# Editing a minibinder against a Desulfococcus DRTGG domain protein

The target was a DRTGG domain protein from Desulfococcus, and the sequence used may represent only one domain of it.

Target sequence: MKISRIQELLEARYLTGEAFQDRSIWSACGGELVAEILKSADKDCVLLTGLTTSEVVRLGIIAEVGCIVFVRGRRVDRGVIDAAAECRLPLLSTSLPLFVACGQLYMDGLRGFAESW

Starting binder, 82 residues: SREEMRRLLREFERMGRELNRAREELLEAKARKSDPGSPESSRAERERDGARIDALMDAMPEQVKRRRAKREALRERFGVDL

Predicted structure:
Amino acid sequence: MKISRIQELLEARYLTGEAFQDRSIWSACGGELVAEILKSADKDCVLLTGLTTSEVVRLGIIAEVGCIVFVRGRRVDRGVIDAAAECRLPLLSTSLPLFVACGQLYMDGLRGFAESW
Amino acid sequence: SREEMRRLLREFERMGRELNRAREELLEAKARKSDPGSPESSRAERERDGARIDALMDAMPEQVKRRRAKREALRERFGVDL
């Protein structure tokens, strides 16, 4: 699934990284606890989260996720956006709640990494 | 320049191993810090884990960025796709 498809399905907007909209995403991880994100996030996944701190973006960079989707229309500080941009990590924002956003991607065929499909 | 390609490949692989070890250490430290039932957890141990987590979270993004730059250099200069 491409990031552009994720953007379309979630009616999301790019905070940064629109140039990478053709990047392929192979799995999804949704979470709002840092330890759960670290356990579940994988290379080239989409990370869906309600956390908007710089720690989440650093985790995404460290885990080499494919992009991050911020849920509930939460505002994201410019410094967080700039840090992700330096690492070529797309950030998207959707008004959808976490469960609904994960559900939309699940219905379109994305799964968690540990569950082979 | 075959020798240069091999040096860049060795550096890329070394950086990958260091990042993998750092990710494992980060996961272990966060697991210890978030486990209130651990009998080995003391205040000093939790503070040591917190400090180590902070150090890793601060340093690792730049290490990932540097390794990505080496992958791009290998692809651009030698046609190596990693």

The site lay mainly on target helices. It combined nonpolar residues (V34, A35, L38, L59, I61, I62, A63, C87) with charged ones (K39, E55, R58, E86), plus K43 and E64 in loops. The binder faced it with helices 1 and 2, and all edits were to the binder. Every complex here was a model, and every binding outcome a prediction rather than a measurement.

## 1. R68→Y

Tried R68→Y; predicted binding held steady. On helix 2, arginine had touched target C87 and hydrogen-bonded to its backbone, but sat near the like-charged target R88. Tyrosine packed against R88 instead, while binder V64 lost contact with target E64. Relief of repulsion may have offset the lost contacts. The edit was not kept.

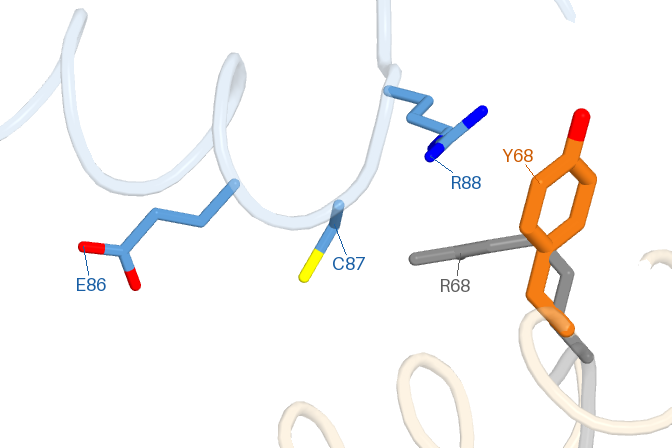
R68→Y beside target E86, C87 and R88, with the old side chain gray, the new one orange and target residues blue. Throughout, dashed lines are the polar contacts of just the one model drawn; only those that persist from model to model count as bonds in the text.

## 2. P61→Y

The binder bearing P61→Y was predicted to stick less well than the running best. This helix 2 proline had nestled against target R58, I61 and I62. With tyrosine, the model found no reliable placement, so the new contacts were unknown and the mutant was dropped.

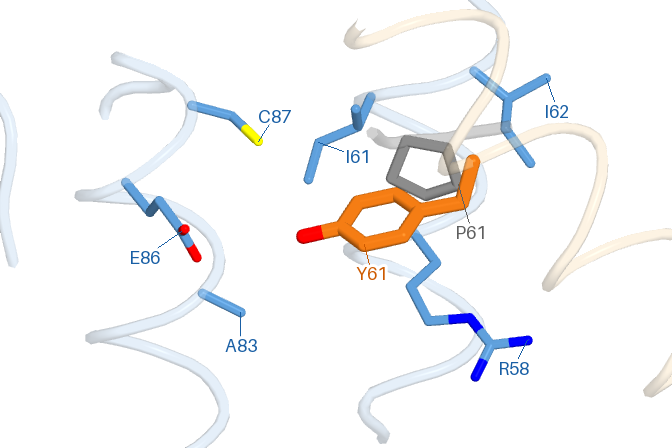
P61→Y with target R58, I61, I62, A83, E86 and C87.

## 3. K65→M

K65→M was a predicted gain for binding. The helix 2 lysine had only grazed target E86, whereas methionine packed against target C87, a plausible partner for a flexible nonpolar chain. Binder R68 also formed a salt bridge with target E64 and no longer sat close to target R88. This mutant became the running best.

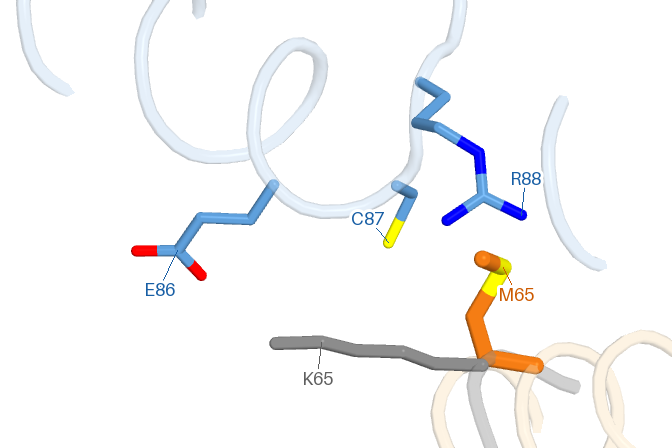
K65→M near target E86, C87 and R88.

## 4. P61→W + V64→M

Tried P61→W + V64→M; binding dropped sharply, per model. Proline had lain against target R58, I61 and I62, and valine against target I61 and E64. Neither replacement could be placed with confidence. Crowding by two larger side chains was possible, but their effects could not be separated. Both were discarded.

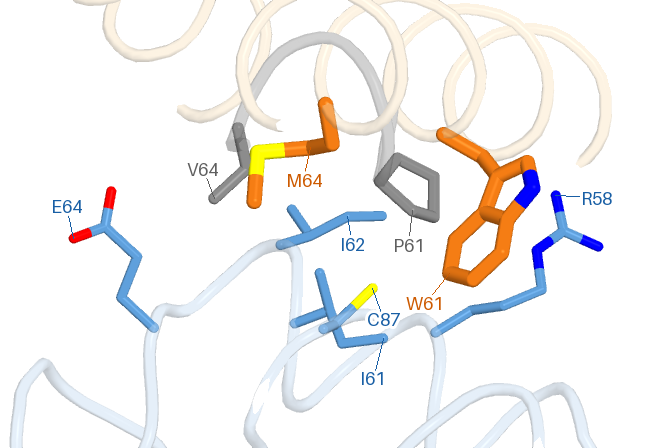
P61→W + V64→M with target R58, I61, I62, E64 and C87.

## 5. D58→Y + R68→Q

The binder bearing D58→Y + R68→Q was expected to stick about as well as the running best. On helix 2, aspartate had just brushed target R58, and tyrosine found no lasting partner. Glutamine replaced arginine's salt bridge to target E64 with a hydrogen bond, suggesting that a neutral polar group could serve there. Neither edit was kept.

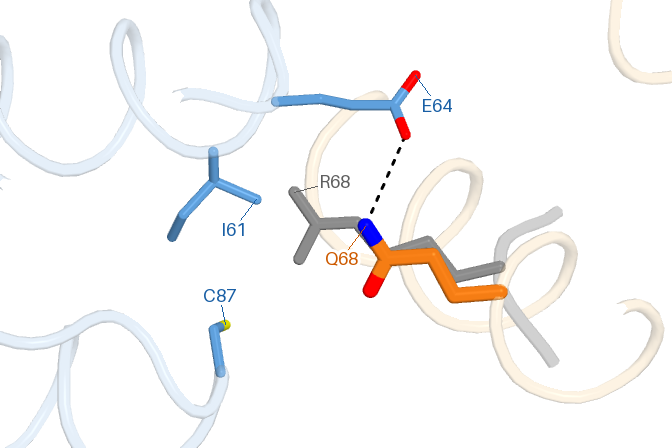
R68→Q near target I61, E64 and C87.

## 6. L26→F

L26→F was a large predicted loss for binding. The helix 1 leucine had packed between target L38 and I62. Phenylalanine retained L38 but touched target L59 in place of I62. The flat ring may have fitted this aliphatic patch poorly, and leucine stayed.

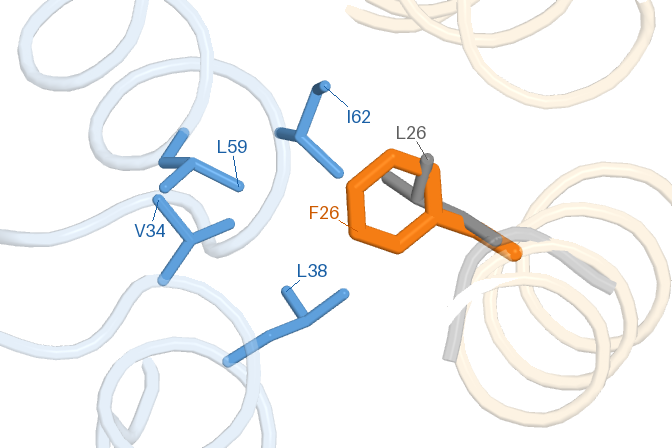
L26→F among target V34, L38, L59 and I62.

## 7. L26→M

Tried L26→M; modelled binding dropped. Methionine touched target L38 alone, and binder M57 also lost its contact with target I62. Both replacements for leucine were hydrophobic and both gave up I62, which suggested that leucine's branched shape mattered. The edit was discarded.

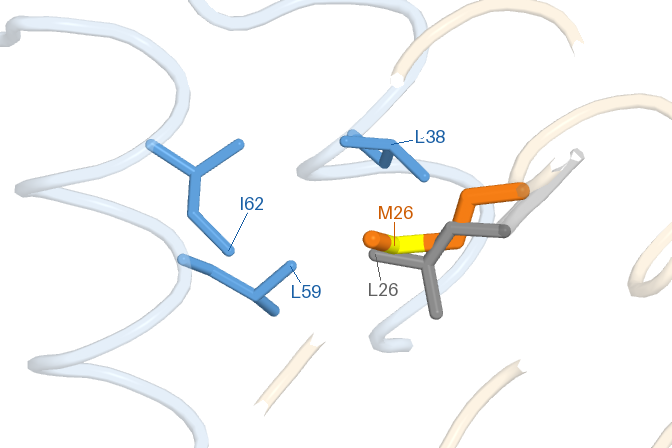
L26→M beside target L38, L59 and I62.

## 8. K33→Y

The binder bearing K33→Y matched the running best in predicted binding. Neither side chain at this helix 1 position made a persistent contact with the target, so the ring apparently had nothing to pack against. Lysine stayed.

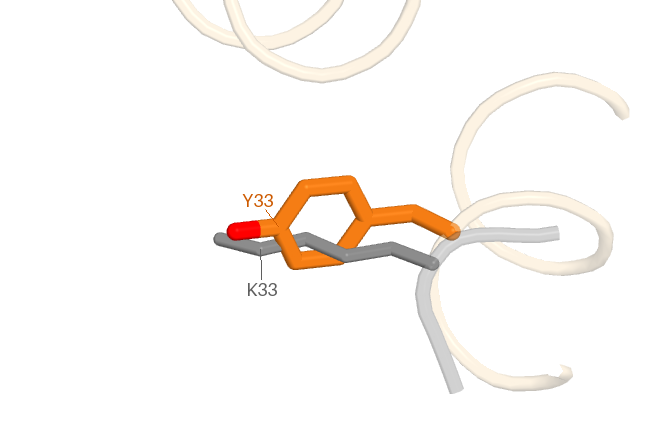
K33→Y, with no target residue close enough to draw.

## 9. M57→N + M60→F

M57→N + M60→F was a heavy loss for computed binding. On helix 2, M57 had spread across target E55, R58, L59 and I62, with a backbone hydrogen bond to R58, while M60 rested on target I62. The mutant had no dependable docked arrangement. A short polar group at 57, a rigid ring at 60, or both could have been responsible. Neither was kept.

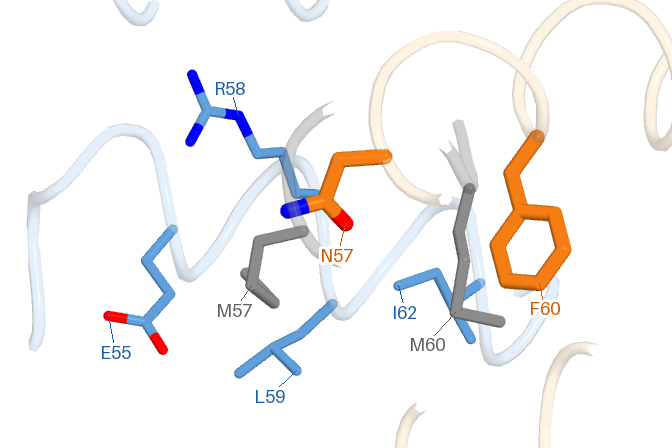
M57→N + M60→F with target E55, R58, L59 and I62.

## 10. R23→K + M57→L

Tried R23→K + M57→L; binding held steady, per model. The helix 1 arginine had hydrogen-bonded to the backbone of target I62 and paired with target E64; lysine only packed on I62. Leucine kept methionine's packing on target E55, R58 and L59, but not the I62 contact or backbone hydrogen bond. A new salt bridge from binder R71 to target E64 may have compensated. The running best stood.

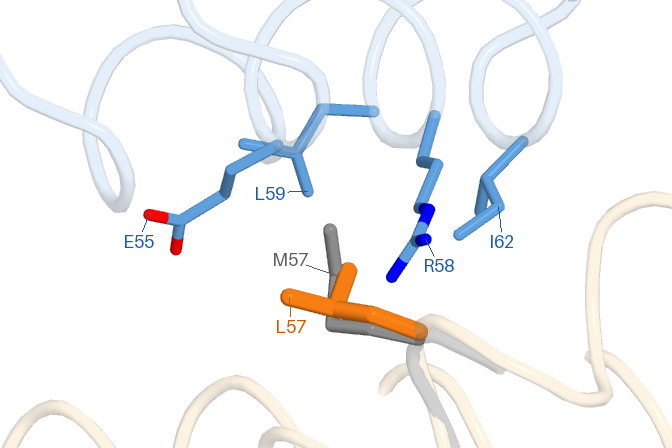
M57→L against target E55, R58, L59 and I62.

## 11. A22→G

The binder bearing A22→G was predicted to stick better than the running best. Neither residue at this helix 1 position touched the target consistently, and glycine usually destabilizes helices, so the contacts did not explain the gain. The edit was carried forward.

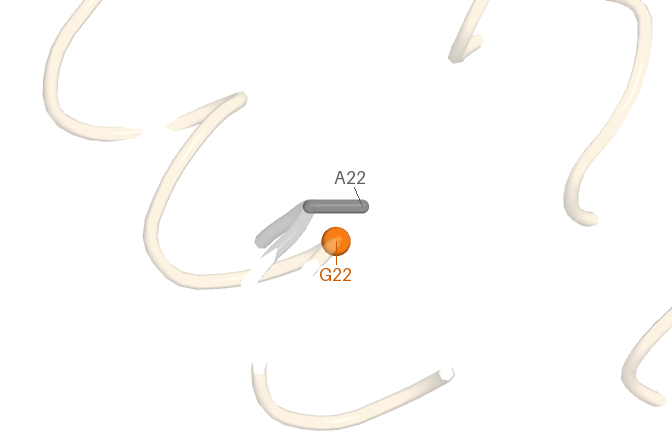
A22→G, with no target residue within drawing range.

## 12. P61→Q + V64→I

P61→Q + V64→I was a large loss for modelled binding. Glutamine touched target I61 and C87, abandoning proline's contacts with target R58 and I62. Isoleucine kept target E64 but traded I61 for I62.

Binder D54 gained a salt bridge and backbone hydrogen bond with target R58. However, binder M57 left target E55, binder E72 lost its salt bridge to target R88, and binder R68 exchanged its pairing with target E64 for an unfavorable approach to R88. Helix 2 seemed to have shifted, and both edits were dropped.

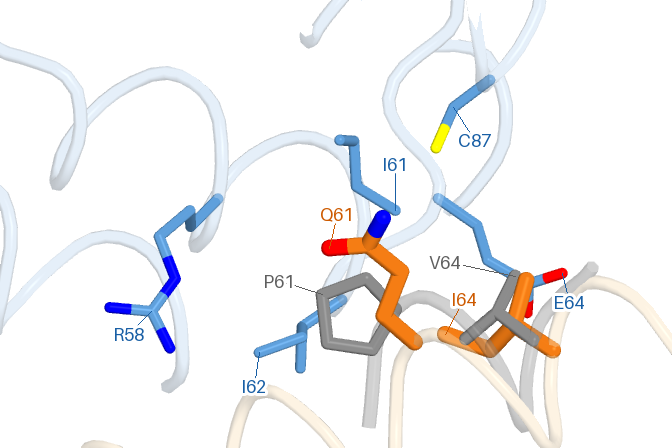
P61→Q + V64→I with target R58, I61, I62, E64 and C87.

## 13. P61→Y

Tried P61→Y again, now alongside M65 and G22; predicted binding fell steeply. Proline's packing on target R58, I61 and I62 once more gave way to an uncertain placement. The intervening edits had not made tyrosine acceptable, and proline stayed.

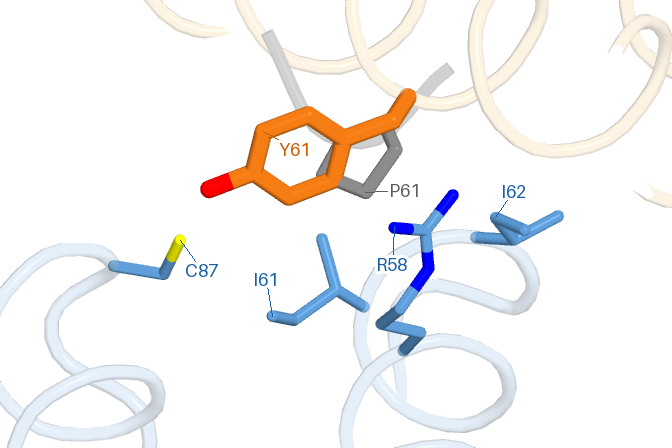
P61→Y beside target R58, I61, I62 and C87.

## 14. L27→S + K30→M

The binder bearing L27→S + K30→M stuck better than the running best, by prediction. On helix 1, serine kept leucine's contact with target L38 but lost target K39. Lysine had touched target V34 and formed a salt bridge with target E55; methionine instead packed on target V34, A35 and L59. Elsewhere, binder M57 lost target I62 and binder V64 lost target I61.

Fuller coverage of the nonpolar patch may have outweighed these losses, although neither edit was tested alone. Both were carried forward.

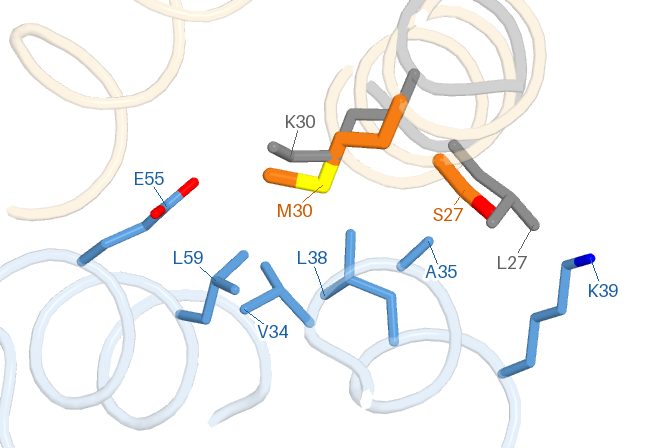
L27→S + K30→M with target V34, A35, L38, K39, E55 and L59.

## 15. R23→Y + P61→S

R23→Y + P61→S was a large predicted loss for binding. Tyrosine packed on target L38 and hydrogen-bonded to its backbone, giving up arginine's links to target I62 and E64. Serine only skimmed target R58, I61 and I62, where proline had packed on I62.

Binder L26, S27 and M30 lost target I62, L38 and L59, respectively. Binder M57 and V64 gained target I62, and binder D54 paired with target R58, evidently without compensating. Neither edit was kept. Small and large replacements for proline had now appeared only in poorer mutants, hinting that its shape or backbone constraint mattered.

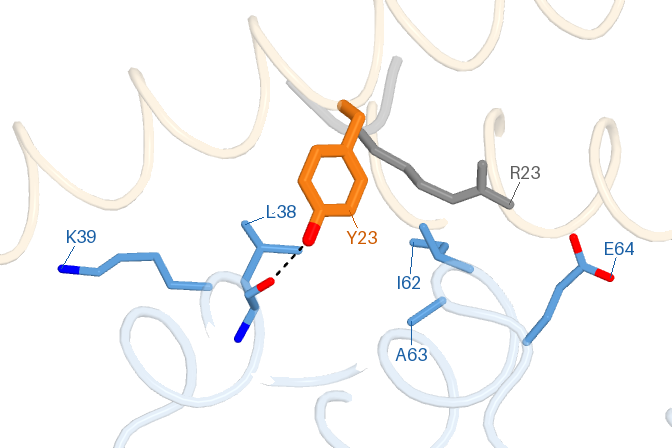
R23→Y with target L38, K39, I62, A63 and E64.

## 16. M57→L + A69→N

Tried M57→L + A69→N; computed binding stayed about level. Leucine reproduced methionine's packing on target E55, R58 and L59, as might suit a similar nonpolar chain. On helix 2, asparagine grazed target R88, where alanine had made no steady contact. Binder L26 also picked up target L59. The pair was not kept.

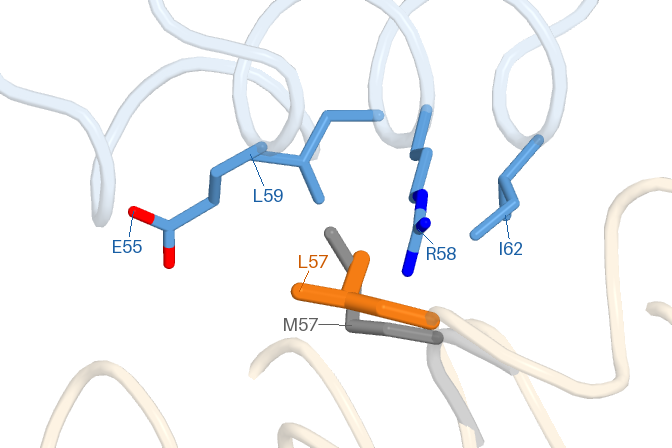
M57→L beside target E55, R58, L59 and I62.

## 17. M60→S

The binder bearing M60→S was predicted to stick far worse than the running best. Serine still touched target I62, though with much less nonpolar surface. Binder R23 lost its hydrogen bond to the I62 backbone and its salt bridge to target E64, turning to target A63 and the backbones of target L38 and A41. Methionine may therefore have both covered I62 and helped position R23. It was retained.

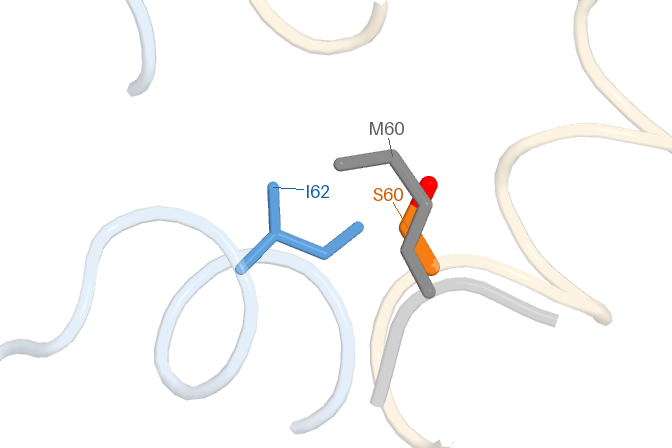
M60→S beside target I62.

## The resulting design

The overall best was mutant 14, carrying A22→G + L27→S + K30→M + K65→M. Its predicted binding was far better than the starting design's, and its interface was modelled with confidence.

Final sequence: SREEMRRLLREFERMGRELNRGREELSEAMARKSDPGSPESSRAERERDGARIDALMDAMPEQVMRRRAKREALRERFGVDL

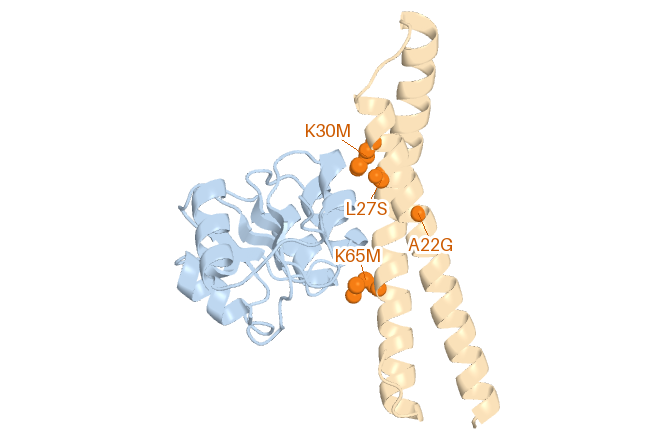
The final complex, with the target pale blue, the binder pale orange and changed side chains as orange spheres.

## What this target wanted

The predictions favored nonpolar packing around target L38, L59 and I62, supplied by binder L26, M30, M57, M60 and P61. They preferred leucine at 26, methionine at 60 and proline at 61, while 57 accepted methionine or leucine. Methionine was favored over lysine at 65, against target C87, and at 30 when paired with serine at 27. Binder V64 lay against target E64. The benefit of glycine at 22 remained unexplained.

Binder R23 and R68 supplied salt bridges to target E64 and hydrogen bonds to the target backbone, although mutants with lysine at 23, or glutamine or tyrosine at 68, fared similarly. Binder R71 sat near the like-charged target K43, a possible but untested liability.

The predictions argued against replacing P61, putting phenylalanine or methionine at 26, or shrinking M60 to serine, and they gave no reward for tyrosine away from the interface at 33.